Biochemist: How does a nanobody grip a site where an exposed carboxylate sits beside proline, cysteine and greasy side chains? The target is a glutaredoxin domain-containing protein from Tissierellia.

Target sequence: MISKKVVFGSKLCPDCIVMKNELDKRNIKYLYLDITENLANLKKFLKFRENRAFDFAKENGSIGIPAMVINDGEKIIFSIEEFDKLNK

Starting nanobody: QVQLVESGGGVVQTGDSLMLSCTVSGHTFISYYMGWFRQTPRKQREFVAAIHSVVDYTIYGNSVKGRFTVSRDNAKNMVYLRMNSLKPEDTAVYFCAVARGYSDLVTRPKLYDYWGQGTQVTVSS

Here is the predicted structure of the unmutated complex.
Amino acid sequence: MISKKVVFGSKLCPDCIVMKNELDKRNIKYLYLDITENLANLKKFLKFRENRAFDFAKENGSIGIPAMVINDGEKIIFSIEEFDKLNK
Amino acid sequence: QVQLVESGGGVVQTGDSLMLSCTVSGHTFISYYMGWFRQTPRKQREFVAAIHSVVDYTIYGNSVKGRFTVSRDNAKNMVYLRMNSLKPEDTAVYFCAVARGYSDLVTRPKLYDYWGQGTQVTVSS
Repeated sequence: MISKKVVFGSKLCPDCIVMKNELDKRNIKYLYLDITENLANLKKFLKFRENRAFDFAKENGSIGIPAMVINDGEKIIFSIEEFDKLNK
Repeated sequence: QVQLVESGGGVVQTGDSLMLSCTVSGHTFISYYMGWFRQTPRKQREFVAAIHSVVDYTIYGNSVKGRFTVSRDNAKNMVYLRMNSLKPEDTAVYFCAVARGYSDLVTRPKLYDYWGQGTQVTVSS
């Protein structure tokens, strides 16, 4: 079964650029939503940002990107290293 | 495991330039930040500069903008801090550090997982 992957990021975010490039190298299917390009993307991100997975970001005043939301929030991860652990 | 070793500290005169080096080894991170911090005995650790490991992204503390330049040489596992127009206020122990992720938080020391032992820079008037 193919999992649904949405990556929230920004062109202004170096870590987001790296995650996008690494996923592309792996031929992973995902939807990329830049939260700084339009308010609709930001609004979708803020809805997911209520999830406990973002507690670290909320506690530290971070935006919390890049964020890969898998299967509408069943799992949320924040690095390519975390993605690789899931697919072992 | 991860090892950070600073070098290049010393005693210089006001207006001089100095370059600090940091050897960064023992990790497998793809995306991370290499940061420089400084500390005097009576003050909290102050952010100086940071550079991303992959993307051309640098950030500077307000007190050093225009005078200091951070750079890297990934082939040599090196990070550099060139300090121009040094002032007595720049006297401190300078630390290099590594953090993974969170580009909007790279100025915060608590998000750096690995630290060097520091190198002393003393600027005489």

Structural biologist: It has to cover nonpolar surface while giving polar groups hydrogen-bond partners. Every structure and outcome here comes from prediction, and none was measured. Numbering runs sequentially along each chain, not by an antibody scheme.

Biochemist: Take R108N, in the nanobody's CDR3.

Structural biologist: Arg108 hydrogen-bonds to the backbone of target Asn60. Predicted binding is essentially unchanged, so the baseline, our running best, stays. Asparagine makes no steady contact, but binder Leu111 now meets Asn60, perhaps compensating.

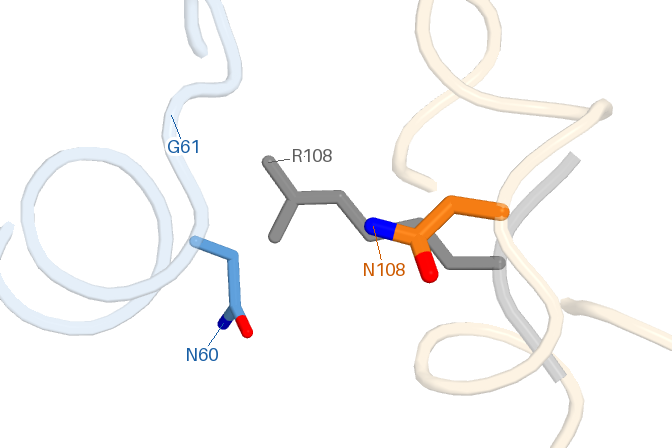
R108N near target Asn60 and Gly61, with the old side chain gray, the new one orange and target residues blue. Throughout, dashed lines are the polar contacts of just the one model drawn; some don't hold up in repeat predictions, and the text doesn't count them.

Biochemist: And nearby K110H?

Structural biologist: Lys110 also hydrogen-bonds to target Asn60. Predicted affinity holds level, and the baseline stands. Histidine only grazes Asn60, suggesting that bond is dispensable.

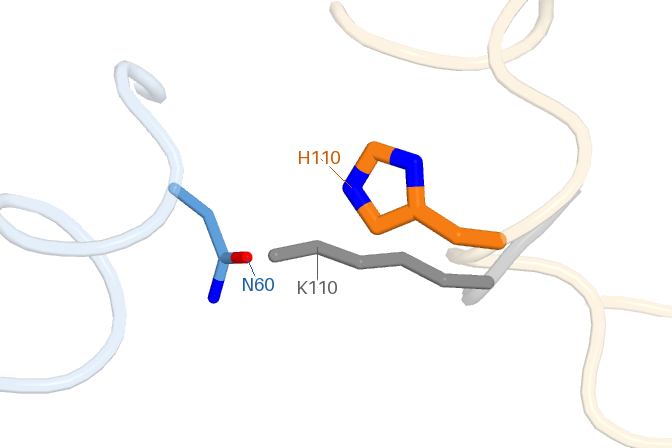
K110H beside target Asn60.

Biochemist: What about F29I+Y33I, in CDR1?

Structural biologist: Phe29 brushes target Glu81, and Tyr33 lies against target Asp15. The mutant underperforms badly in silico and is dropped. No reliable pose emerges, and the swaps' effects cannot be separated here.

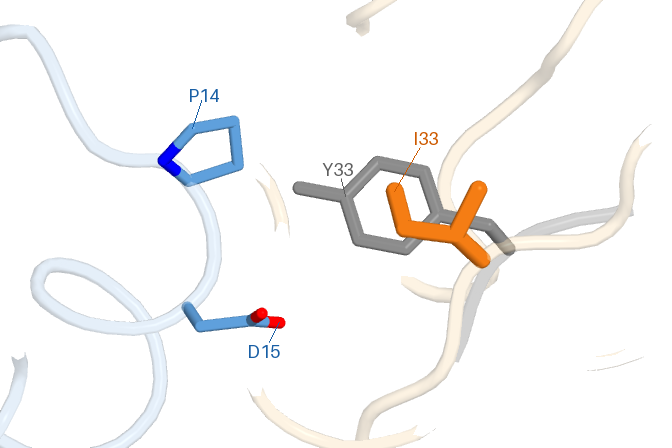
Y33I near target Pro14 and Asp15.

Biochemist: H52Y, in CDR2?

Structural biologist: His52 rests on target Pro14 and hydrogen-bonds to Asp15. Predicted binding is weaker, so histidine stays. The pose becomes uncertain; the longer tyrosine may simply not fit.

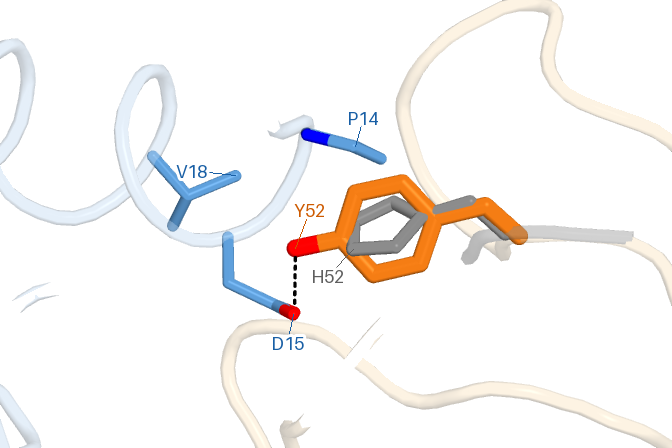
H52Y near target Pro14, Asp15 and Val18.

Biochemist: How does Y33R fare?

Structural biologist: This replaces only the ring against target Asp15. Predicted affinity decreases sharply, and the swap is discarded. With no trustworthy pose, I can only infer that an opposite charge cannot substitute for tyrosine's shape and hydroxyl.

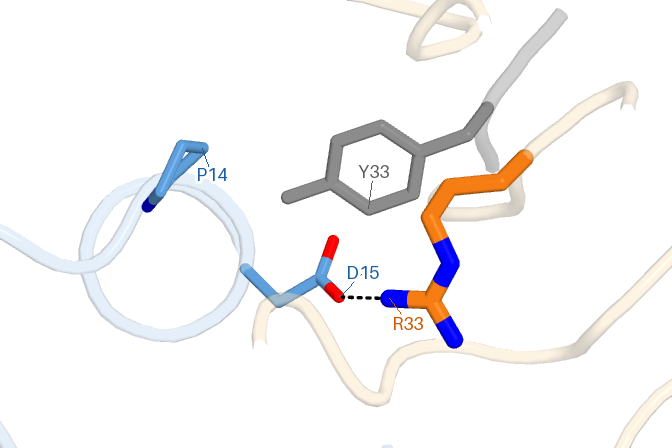
Y33R near target Pro14 and Asp15.

Biochemist: And F29H+Y33L?

Structural biologist: Again these are the residues by target Glu81 and Asp15. The modelled interface deteriorates, so neither is kept. The pose is unresolved once more, and losing Tyr33 is the common thread.

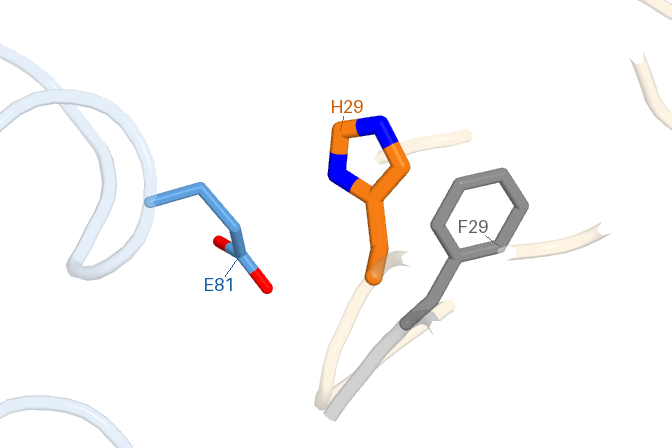
F29H near target Glu81.

Biochemist: What does M34V do?

Structural biologist: Met34, in CDR1, has no lasting target contact. The swap is predicted to boost binding and enters the baseline. Valine makes no contact either, though binder Tyr102 now reaches target Gly64. The contacts hardly explain the gain; the loops may settle differently.

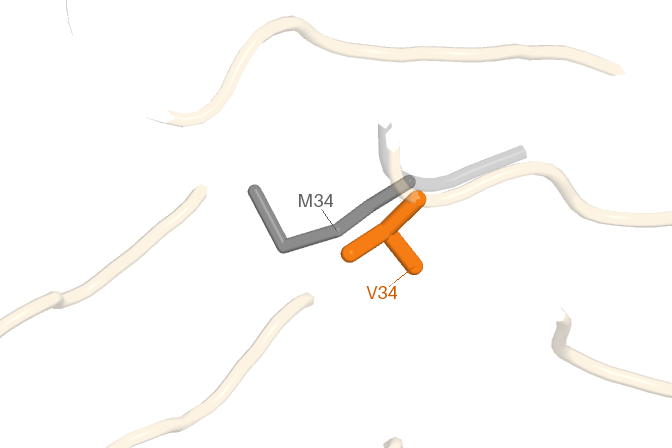
M34V, with no target residue close enough to draw.

Biochemist: D104Y, back in CDR3?

Structural biologist: Asp104 sits against target Ser62, hydrogen-bonding to it and to the Ile63 backbone. This mutant underperforms in silico, so aspartate remains. Tyrosine touches target Cys13 and Ile63 but forms neither bond, and binder Ser103 loses target Pro14. That loop probably prefers a compact acceptor.

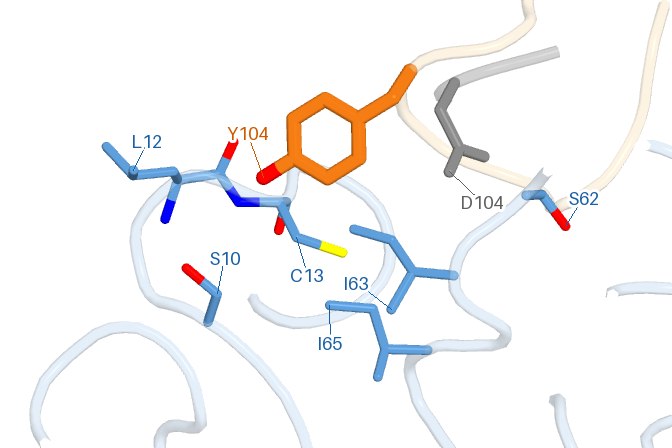
D104Y near target Cys13, Ser62 and Ile63.

Biochemist: S31F?

Structural biologist: Ser31, in CDR1, hydrogen-bonds to target Asp15 and touches Val18. Predicted affinity decreases, and serine is retained. Phenylalanine finds no steady partner, while binder Ile30 loses target Glu22, Ile80 and Glu81. The bulk seemingly dislodges CDR1.

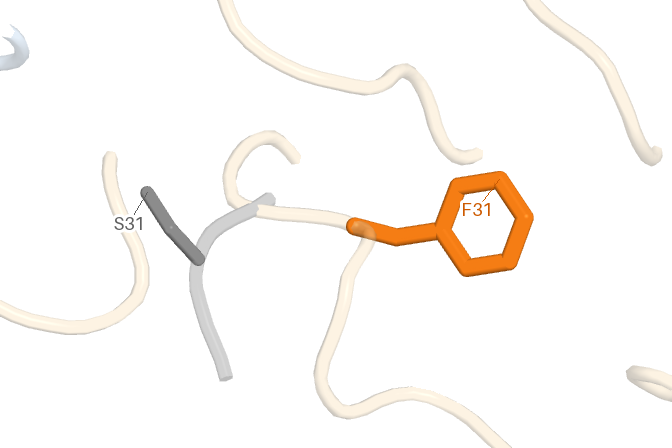
S31F, with the old binder laid onto the new pose and no target residue close enough to draw.

Biochemist: How about F29I+L105F?

Structural biologist: Phe29 skims target Glu81, while Leu105 in CDR3 covers target Asn60 and Ser62. In silico it performs much like the baseline, which stays. Ile29 meets Glu81 and Phe105 keeps Ser62, but binder Tyr33 loses target Asp15, so gains and losses may cancel. Tolerance of Ile29 here points toward Y33I as the earlier problem.

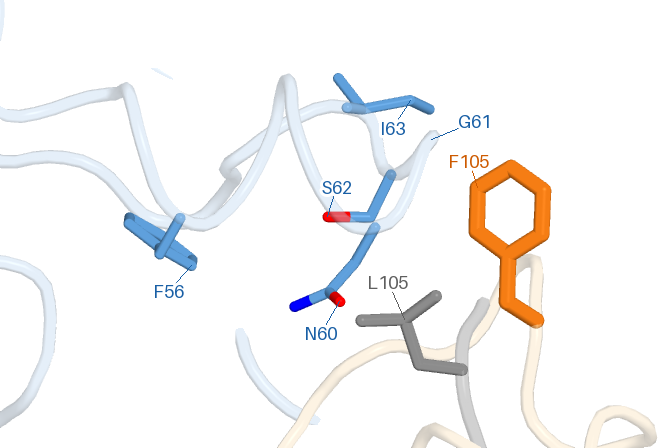
L105F near target Asn60, Ser62 and Ile63.

Biochemist: S103M?

Structural biologist: Ser103, in CDR3, touches target Pro14. Predicted binding is stronger, making this the baseline. Methionine reaches target Cys13 as well, and covering that nonpolar patch likely outweighs losses elsewhere, including binder Lys110's bond to target Asn60.

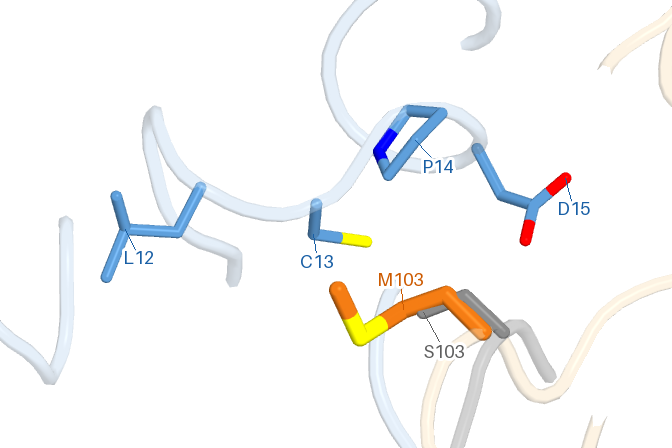
S103M near target Cys13 and Pro14.

Biochemist: What happens with I30L+G101P?

Structural biologist: Ile30 lies on target Glu22, its backbone bonded to Glu81; Gly101 scarcely reaches target Asp15. The pair is predicted to diminish binding and is set aside. Leu30 adds target Val18, but binder Met103 leaves target Cys13 and Pro14. Proline might distort CDR3, though neither swap is isolated.

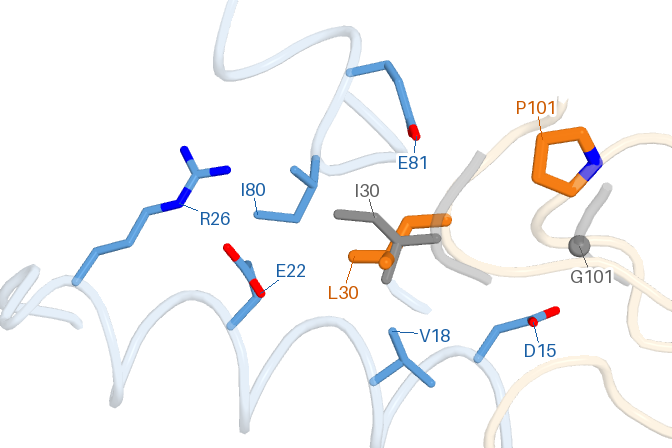
I30L+G101P near target Asp15, Val18, Glu22 and Glu81.

Biochemist: And L105S?

Structural biologist: Leu105 still covers target Asn60 and Ser62. The modelled interface deteriorates, so leucine stays. Serine loses both contacts, and binder Asp104 loses its bond to Ser62. Since phenylalanine was tolerated, nonpolar bulk may support that neighbour.

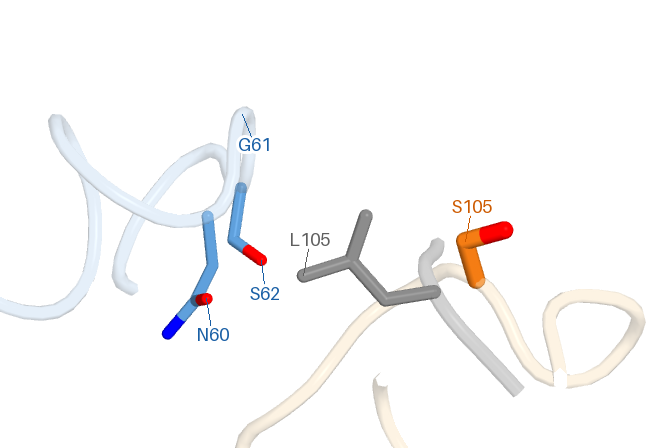
L105S near target Asn60, Gly61 and Ser62.

Biochemist: Y57V, in CDR2?

Structural biologist: Tyr57 leans on target Pro14. Predicted binding is weaker, leaving the baseline as it is. Valine still touches Pro14, but binder Tyr33 loses target Asp15. Perhaps the larger ring braces the surrounding side chains.

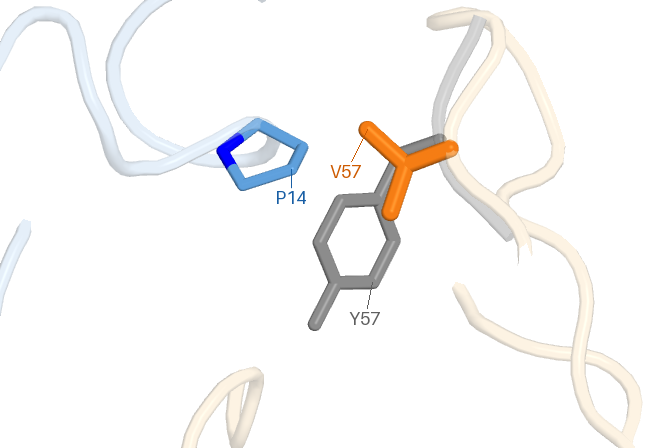
Y57V beside target Pro14.

Biochemist: Y102G+M103W?

Structural biologist: Tyr102 contacts target Phe56, and Met103 covers target Cys13 and Pro14. The mutant outperforms the baseline in silico and replaces it. Trp103 spans target Cys13, Pro14, Asp15, Ile63 and Ile65, and hydrogen-bonds to the Ile65 backbone. Both new residues bond to Asp15 through their backbones, while binder Ser31 and His52 stop doing so with their side chains. Indole plausibly supplies both breadth and a donor, with glycine making room, but they share the credit.

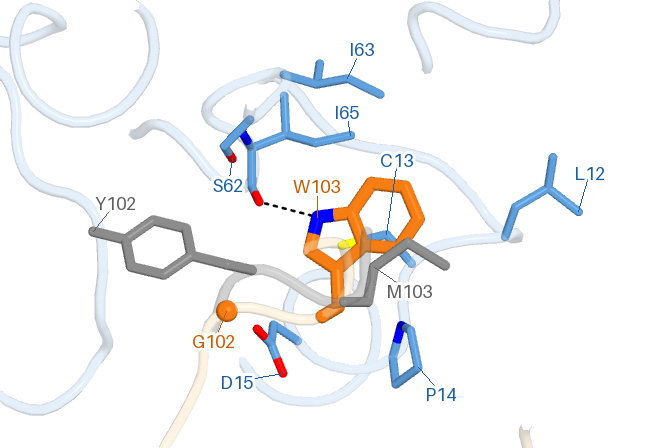
Y102G+M103W near target Cys13, Pro14, Asp15, Ile63 and Ile65.

Biochemist: And W103M+L111F?

Structural biologist: Trp103 holds those contacts, whereas Leu111 in CDR3 has no stable partner. Predicted affinity decreases, so both are rejected. Phe111 gains target Asn60, but methionine gives up target Ile63 and Ile65, backbone bond included. That supports a role for the indole, though Phe111 could also contribute to the drop.

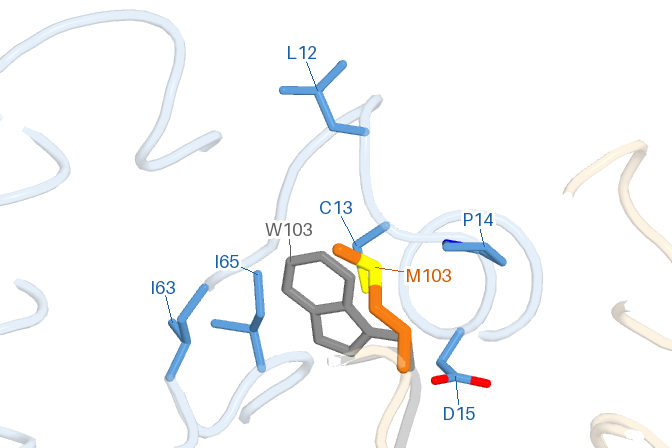
W103M near target Cys13, Pro14, Ile63 and Ile65.

Biochemist: Which design comes out best?

Structural biologist: The one carrying M34V+Y102G+S103W relative to the start. Its predicted binding is far stronger, and its interface is confidently modelled.

Final nanobody: QVQLVESGGGVVQTGDSLMLSCTVSGHTFISYYVGWFRQTPRKQREFVAAIHSVVDYTIYGNSVKGRFTVSRDNAKNMVYLRMNSLKPEDTAVYFCAVARGGWDLVTRPKLYDYWGQGTQVTVSS

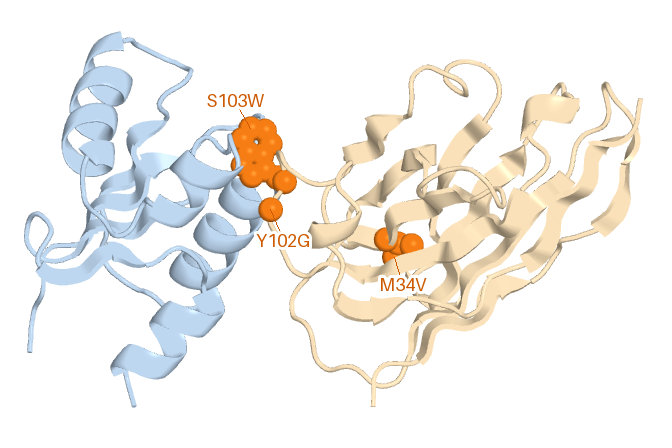
The final complex, target pale blue and binder pale orange, with side chains that differ from the start as orange spheres.

Biochemist: So what does this target want?

Structural biologist: The predictions favor a binder that surrounds target Pro14 and Asp15 and grips the loop from Asn60 to Ile65. In CDR3, that means a large nonpolar residue at 103, best as tryptophan beside Gly102, a compact acceptor in Asp104, and nonpolar bulk at 105. In the other loops they favor Tyr33 against target Asp15, His52 and Tyr57 against target Pro14, a small Ser31, and valine at 34, away from the interface. The charges at binder positions 108 and 110 each look optional. They disfavor replacing Tyr33, enlarging 31, 52 or 104, and shrinking 57 or 105.